Designing a minibinder against diacylglycerol kinase

The target is diacylglycerol kinase from Gammaproteobacteria.

Target sequence, possibly a single domain: MATNLWTPQPKPLHPNQEIFAMIKSANIRWGVGFVMLASALTLTLFGMSQSQVASVNESHDEHEHSKHREYRSDKQGRMDYQQECGGCHLAYPARMLPAVSWATMMSNLSDHFGENAELPAPQVAIIARYLVTHSAQPGDRVLRRSTQTAPLRITELPYFIRQHDEIPMRMVKDNPEVGGFSNCNACHQNAATGDFDEDRVSIPGYGRQHF

Starting binder sequence: DEFLEFLKSFFEFFEKHLKALEKAFLAPLRSPDDSDDTDKQIIRIFSIIQTYQKVLKFLKKLIEEAEQ

A model of the two together, with the target as the first chain:
Amino acid sequence: MATNLWTPQPKPLHPNQEIFAMIKSANIRWGVGFVMLASALTLTLFGMSQSQVASVNESHDEHEHSKHREYRSDKQGRMDYQQECGGCHLAYPARMLPAVSWATMMSNLSDHFGENAELPAPQVAIIARYLVTHSAQPGDRVLRRSTQTAPLRITELPYFIRQHDEIPMRMVKDNPEVGGFSNCNACHQNAATGDFDEDRVSIPGYGRQHF
Amino acid sequence: DEFLEFLKSFFEFFEKHLKALEKAFLAPLRSPDDSDDTDKQIIRIFSIIQTYQKVLKFLKKLIEEAEQ
Repeated sequence: MATNLWTPQPKPLHPNQEIFAMIKSANIRWGVGFVMLASALTLTLFGMSQSQVASVNESHDEHEHSKHREYRSDKQGRMDYQQECGGCHLAYPARMLPAVSWATMMSNLSDHFGENAELPAPQVAIIARYLVTHSAQPGDRVLRRSTQTAPLRITELPYFIRQHDEIPMRMVKDNPEVGGFSNCNACHQNAATGDFDEDRVSIPGYGRQHF
Repeated sequence: DEFLEFLKSFFEFFEKHLKALEKAFLAPLRSPDDSDDTDKQIIRIFSIIQTYQKVLKFLKKLIEEAEQ
């Protein structure tokens, strides 16, 4: 009976088999190194995490009022939002989603609905602060009948659906100049400046419509 | 087998901490304090979130390779 049972035996080597053998035979060395690396990373990230959580918890909550505040970088945040987030689609108004939705979205720009939209950290901070400052508040009409804590898609909000449910598919999804309800500025021509007045709606190929 | 279970546990550990960091990210964004310290806090929390996301992405790839 041969003693050539498993890894670390000299074998006829295929590239995949050699890689597998090296991985498995290195388990003890990788285990020790990985544990030490993982422990160092965990202690560093946990320590940084605890410091940030402690700082946040010491914050004073002096403001229960929902009036939007203009802080020093608010205008720059709005401009950067429109410039950086309006390239692929309309930079949707901040008031269309709650604060937690914007914070979640801005913290995960590397996977923005399946695309990488990463920005430098200072720019993320200023844009995220703008979006959260001007976000939808609890009780706002746009959030009426919403049950999700952090909805990420405006077109899935119950309020949005009710406002658009009488528009035929031929005018939107089957209209190549529109494509879908997320393309707000195809019908709301002044959407970039925040004008969503239904009296000023014009549907490409159908003109002004009354529903 | 033992290694795969370790990777999955490590993934869950970082994922749990990432969720806590994402909750902590919101608070300074709401702060009325218009100071450089608030801005630095936001940037620091975001950078830690990005690091955790990269670690989780790497661990997910390792877990997928080990399951083959």

All structures and binding effects described here are predicted by computation, and none is measured.

Round 1. Problem: The Phe13Met + Glu22Asp variant and its parent, the starting design, bind the target about equally. True or false? Solution: False; the variant is predicted to bind far worse. In the binder's first helix, Phe13 rests against target Thr42, while Glu22 grazes target Ser107. The variant cannot be placed reliably on the target. Losing the aromatic ring may matter, but the two mutations cannot be judged separately.

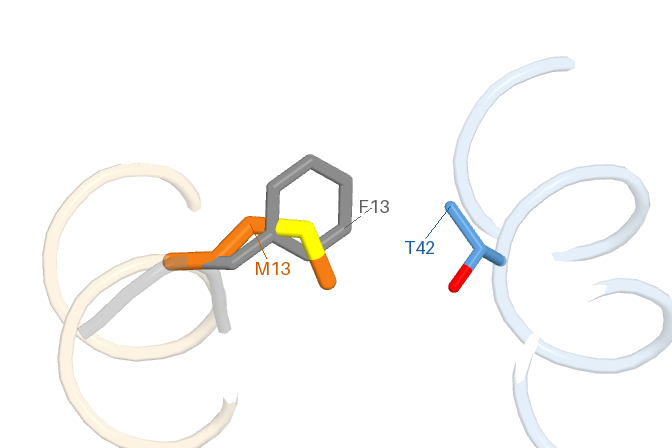
Phe13Met overlaid on the parent's pose near target Thr42, with the old side chain gray, the new one orange and target residues blue. Only one of the repeated predictions is pictured each time, with dashes for its possible hydrogen bonds; a bond that most other predictions lack is treated as absent in the text.

Round 2. Problem: Is the Phe25Tyr + Gln41His variant going to bind the target worse? Solution: Yes, worse, by prediction. First-helix Phe25 lies against target Ala103 and Ser107; tyrosine keeps both contacts and adds hydrogen bonds to Ser107 and the Ala103 backbone. In the binder's second helix, His41 meets target Val53, where glutamine only skimmed the surface. The binder shifts, gaining contacts through Phe10 and Phe13 but losing others through His17, Leu21 and Pro28. Extra hydrogen bonds do not guarantee a better design.

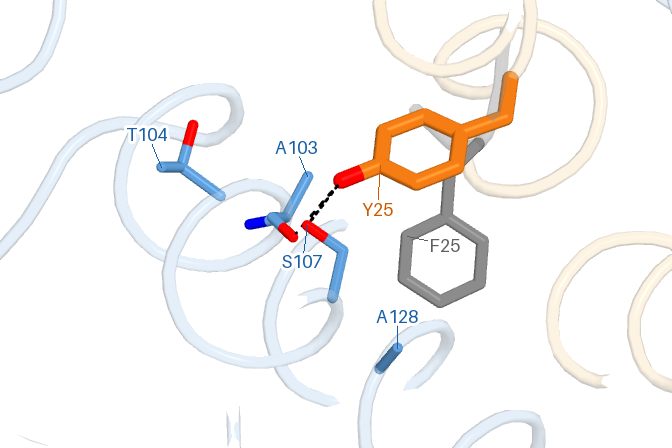
Phe25Tyr with target Ala103, Thr104, Ser107 and Ala128.

Round 3. Problem: What happens to binding if we go with Phe46Leu? Solution: Predicted binding gets weaker. The binder's Phe46, in the second helix, sits against target Ser107, Ala121 and Val124, and with leucine no dependable pose emerges. Leucine is still hydrophobic, so this patch probably needs the reach or flat face of a ring.

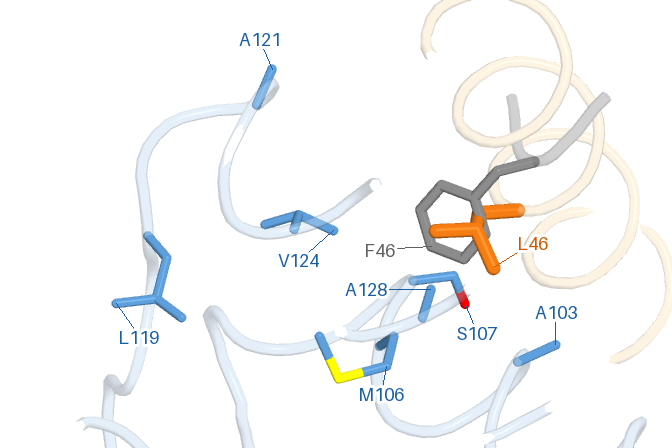
Phe46Leu amid target residues including Ser107, Ala121 and Val124.

Round 4. Problem: If the parent acquires Arg30Met + Gln41Lys, which direction does binding move? Solution: Probably nowhere; the prediction stays flat. Binder Met30 settles against target Val132, which arginine only brushed, while Lys41 loses glutamine's faint contacts. The pose shifts, bringing binder Asp34 to target Glu70 but costing contacts at binder His17, Leu21 and Pro28. Gains and losses may cancel, and the parent is kept.

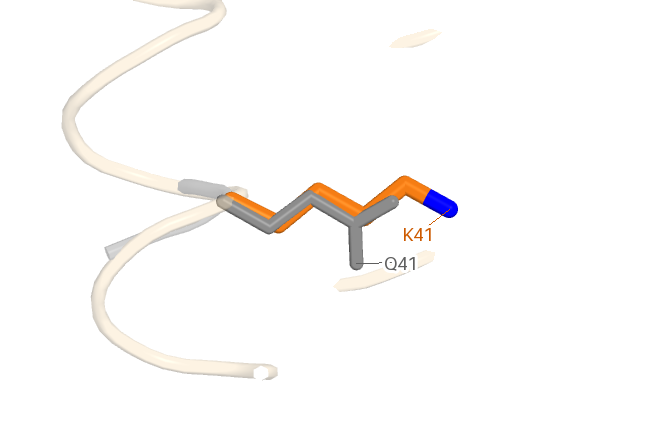
Gln41Lys with the parent overlaid on the new pose and no target residue near enough to draw.

Round 5. Problem: What does Tyr52Arg do to the binder's affinity for the target? Solution: It lowers the predicted affinity sharply. Tyr52, in the binder's second helix, leans on target Leu45, and the arginine variant finds no convincing placement. In this parent's pose, a charged group is plausibly a poor substitute for a ring lying against a hydrophobic side chain.

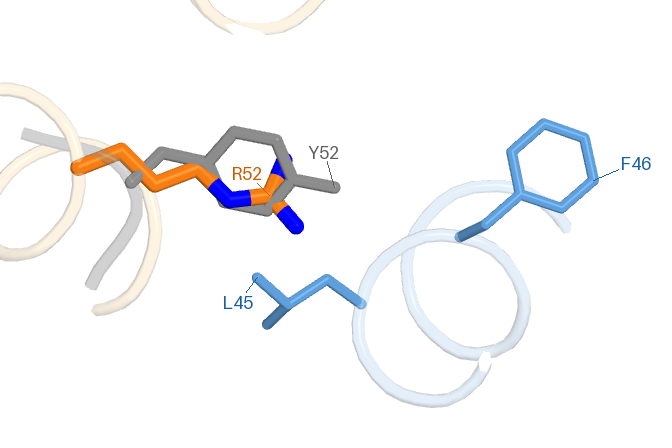
Tyr52Arg overlaid on the parent's pose beside target Leu45 and Phe46.

Round 6. Problem: The Phe46Tyr variant and the parent bind the target about equally. True or false? Solution: False; the variant is predicted to bind better. Tyrosine preserves the ring's contacts with target Ser107, Ala121 and Val124. As the pose adjusts, binder Asp34 gains a hydrogen bond to target Ser73 and binder Gln50 gains one to the backbone of target Ser107, while binder Leu21 and Pro28 lose contacts. The added hydroxyl has no evident partner, so it may help by reseating the binder. This variant becomes the parent.

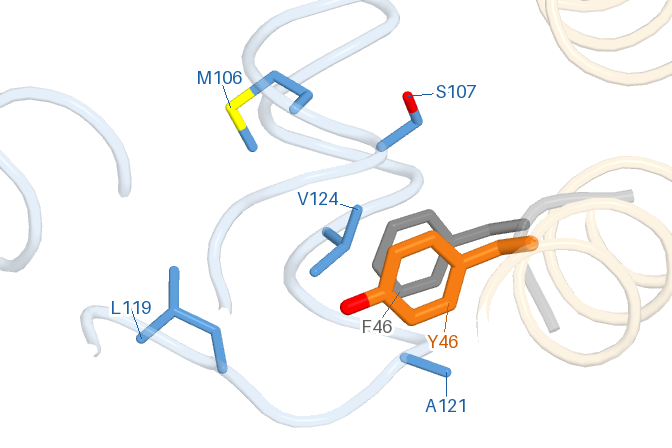
Phe46Tyr with target Met106, Ser107, Leu119, Ala121 and Val124.

Round 7. Problem: Is the Glu65Asn variant going to bind the target worse? Solution: No, it is expected to bind about equally. Near the end of the binder's second helix, neither side chain makes lasting contact with the target. The pose moves and the bond from binder Asp34 to target Ser73 disappears, suggesting that this bond is dispensable. The parent stays.

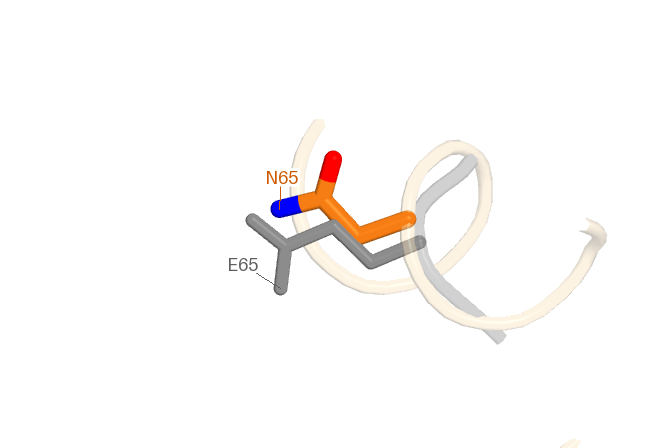
Glu65Asn with the parent overlaid on the new pose and no target residue within drawing range.

Round 8. Problem: What happens to binding if we go with Ala24Phe + Leu29Ile? Solution: Modelled binding gets much weaker. In the binder's first helix, Ala24 touches target Ser51, and Leu29 nestles among target Ala103, Ala128, Arg129 and Val132. The variant has no trustworthy pose. A bulky ring may crowd the first site, or isoleucine's branch near the backbone may fit the second badly; either could be responsible.

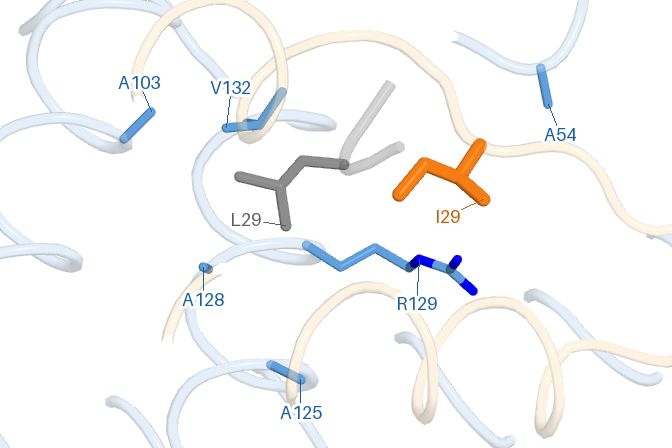
Leu29Ile overlaid on the parent's pose, with target residues including Ala103, Ala128, Arg129 and Val132.

Round 9. Problem: Supposing the parent acquires Phe25Trp, which direction does binding move? Solution: Upward, according to the prediction. Phenylalanine covers target Ala103 and Ser107, whereas the larger indole also reaches Met106, Val124 and Ala128. Binder Leu29, Ile49 and Gln53 each give up a contact, but filling this largely nonpolar patch appears to outweigh that. Trp25 is carried forward.

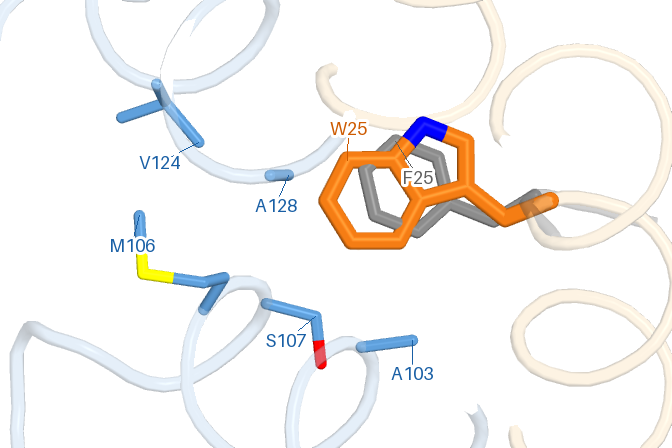
Phe25Trp with target Ala103, Met106, Ser107, Val124 and Ala128.

Round 10. Problem: What does Phe3Glu + Glu22Ile do to the binder's affinity for the target? Solution: It raises the computed affinity. Binder Glu22 only grazes target Thr104 and Ser107, while isoleucine packs against both and Ala103. Near the binder's N terminus, Glu3 scarcely reaches target Arg29, on which phenylalanine rested. The pose shifts, and binder Phe6, Phe10 and His17 lose contacts. The new hydrophobic packing is a plausible cause of the gain, though neither mutation is tested alone. Both join the parent.

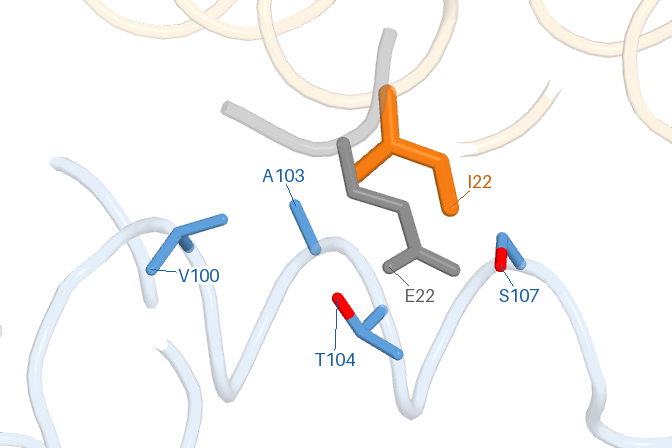
Glu22Ile with target Val100, Ala103, Thr104 and Ser107.

Round 11. Problem: The Asp39Glu variant and the parent bind the target about equally. True or false? Solution: True, as modelled. Asp39, early in the binder's second helix, forms a salt bridge with target Arg129, and the longer glutamate holds no stable contact. The binder's loop also engages that arginine, which may explain why the loss is tolerated. Asp39 stays.

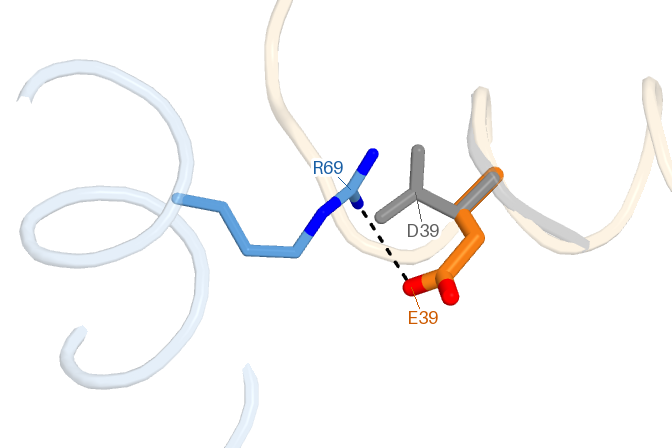
Asp39Glu near target Arg69, with the parent overlaid on the new pose.

Round 12. Problem: Is the Phe6Met variant going to bind the target worse? Solution: No, the two are predicted to bind about equally. First-helix Phe6 has no persistent contact in this parent, and flexible methionine reaches target Val32. That peripheral contact seems to add little, and the mutation is not kept.

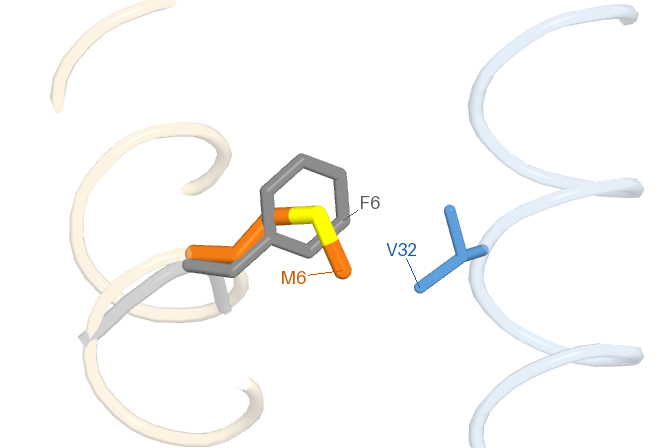
Phe6Met near target Val32, with the parent overlaid on the new pose.

Round 13. Problem: What happens to binding if we go with Thr38Ile? Solution: Nothing really; predicted binding is roughly unchanged. Second-helix Thr38 brushes target Arg129, and isoleucine adds only a glancing touch on target Val53. Extra hydrophobic surface presumably helps little unless it is buried. The parent stands.

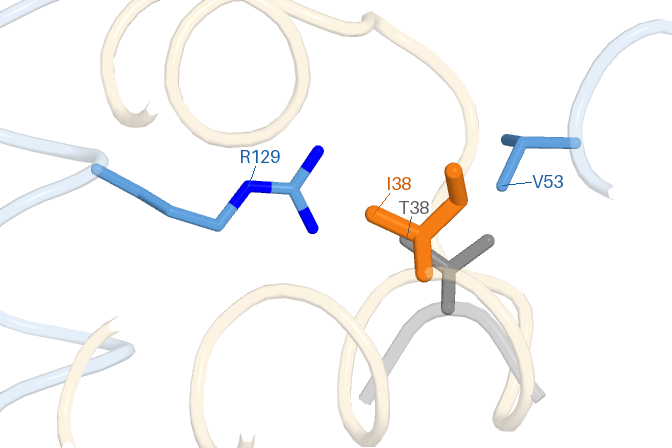
Thr38Ile with target Val53 and Arg129.

Round 14. Problem: If the parent takes on Lys23Gln, which direction does binding move? Solution: Probably nowhere; computed binding stays flat. At this first-helix position, both side chains just skim target Val100, although the pose shifts. The positive charge appears unimportant here, and the parent is retained.

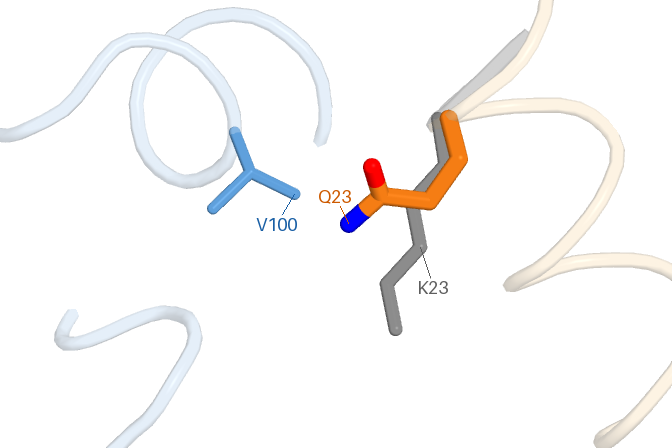
Lys23Gln beside target Val100.

Round 15. Problem: What does Tyr52Lys + Gln53Leu do to the binder's affinity for the target? Solution: Nothing meaningful; predicted affinity holds steady. Binder Tyr52 now only grazes target Ala40 and Leu43, whereas lysine lies against target Thr42 and Phe46 and hydrogen bonds to the Thr42 backbone. Binder Leu53 still touches target Asn108 but forfeits glutamine's hydrogen bonds to target Ser107. The pose shifts, and binder Trp25 loses some packing, so the effects may offset each other. Unlike in round 5, a positive charge at binder position 52 is tolerated, perhaps because its surroundings have changed. Neither mutation is kept.

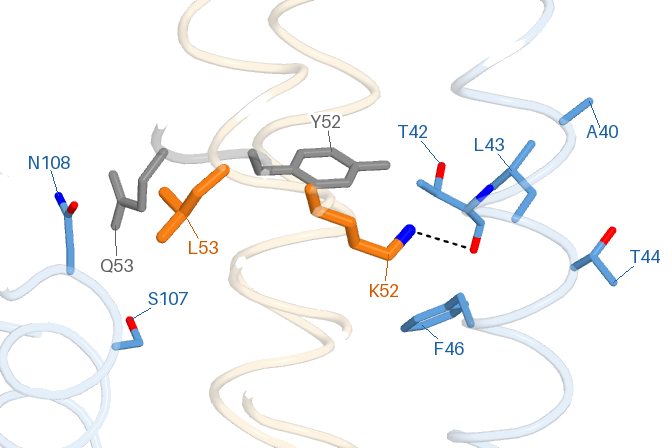
Tyr52Lys + Gln53Leu with target residues including Thr42, Phe46, Ser107 and Asn108.

Round 16. Problem: The Phe11His + His17Gln variant and the parent bind the target about equally. True or false? Solution: True, by prediction. Neither first-helix position holds on to the target before or after mutation, which likely explains the indifference despite a shift in pose. The parent is unchanged.

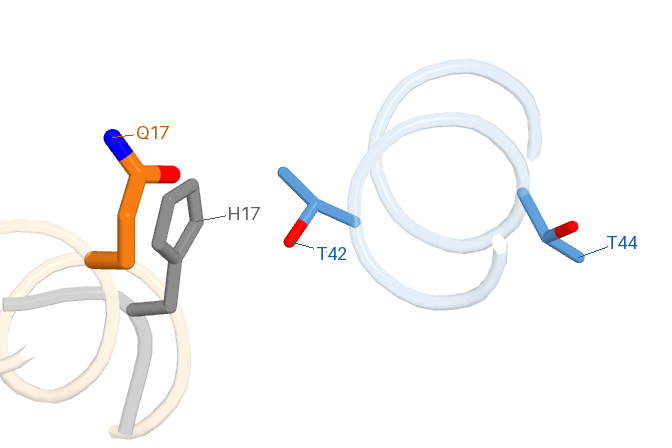
His17Gln with target Thr42 and Thr44.

The best design is the one from round 10, carrying Phe3Glu + Glu22Ile + Phe25Trp + Phe46Tyr. It is predicted to bind far better than the starting design, and its interface is modelled with confidence.

Final binder sequence: DEELEFLKSFFEFFEKHLKALIKAWLAPLRSPDDSDDTDKQIIRIYSIIQTYQKVLKFLKKLIEEAEQ

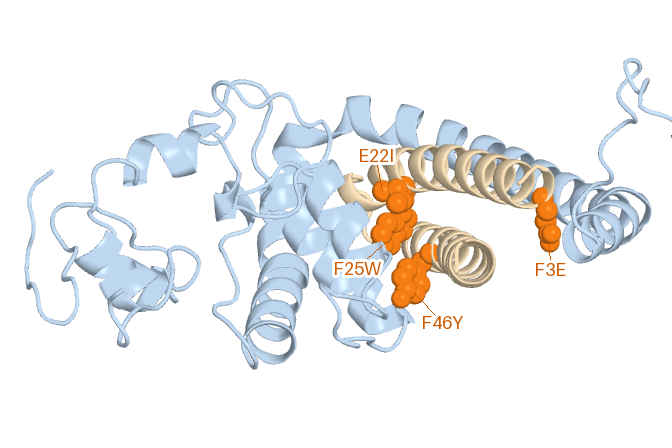
The whole final complex, with the target pale blue, the binder pale orange and side chains that differ from the start as orange spheres.

The predictions favor a binder that covers the target's alanine- and valine-rich surface from Ala99 to Ser107 and from Ala121 to Val132. The clearest preferences are for large aromatics: tryptophan at binder position 25 and tyrosine at 46. Around them, binder Ile22, Leu26, Leu29, Ile42 and Ile43 supply aliphatic packing, with Ile22 favored only as tested alongside Glu3.

Polar contacts border this core. The binder's loop backbone at Ser31 and Asp33 hydrogen bonds to target Arg129, acidic binder Asp34 pairs with target Arg72 and Arg129, and binder Gln50 and Gln53 bond to target Ser107. Some polar links, such as the salt bridge from binder Asp39, appear expendable.

The predictions argue against shrinking binder position 46 to leucine, or putting arginine at 52 while that position rests on target Leu45. They also disfavor the pairs Phe13Met + Glu22Asp, Phe25Tyr + Gln41His and Ala24Phe + Leu29Ile. Little is expected from mutations whose side chains remain at the fringe of the interface.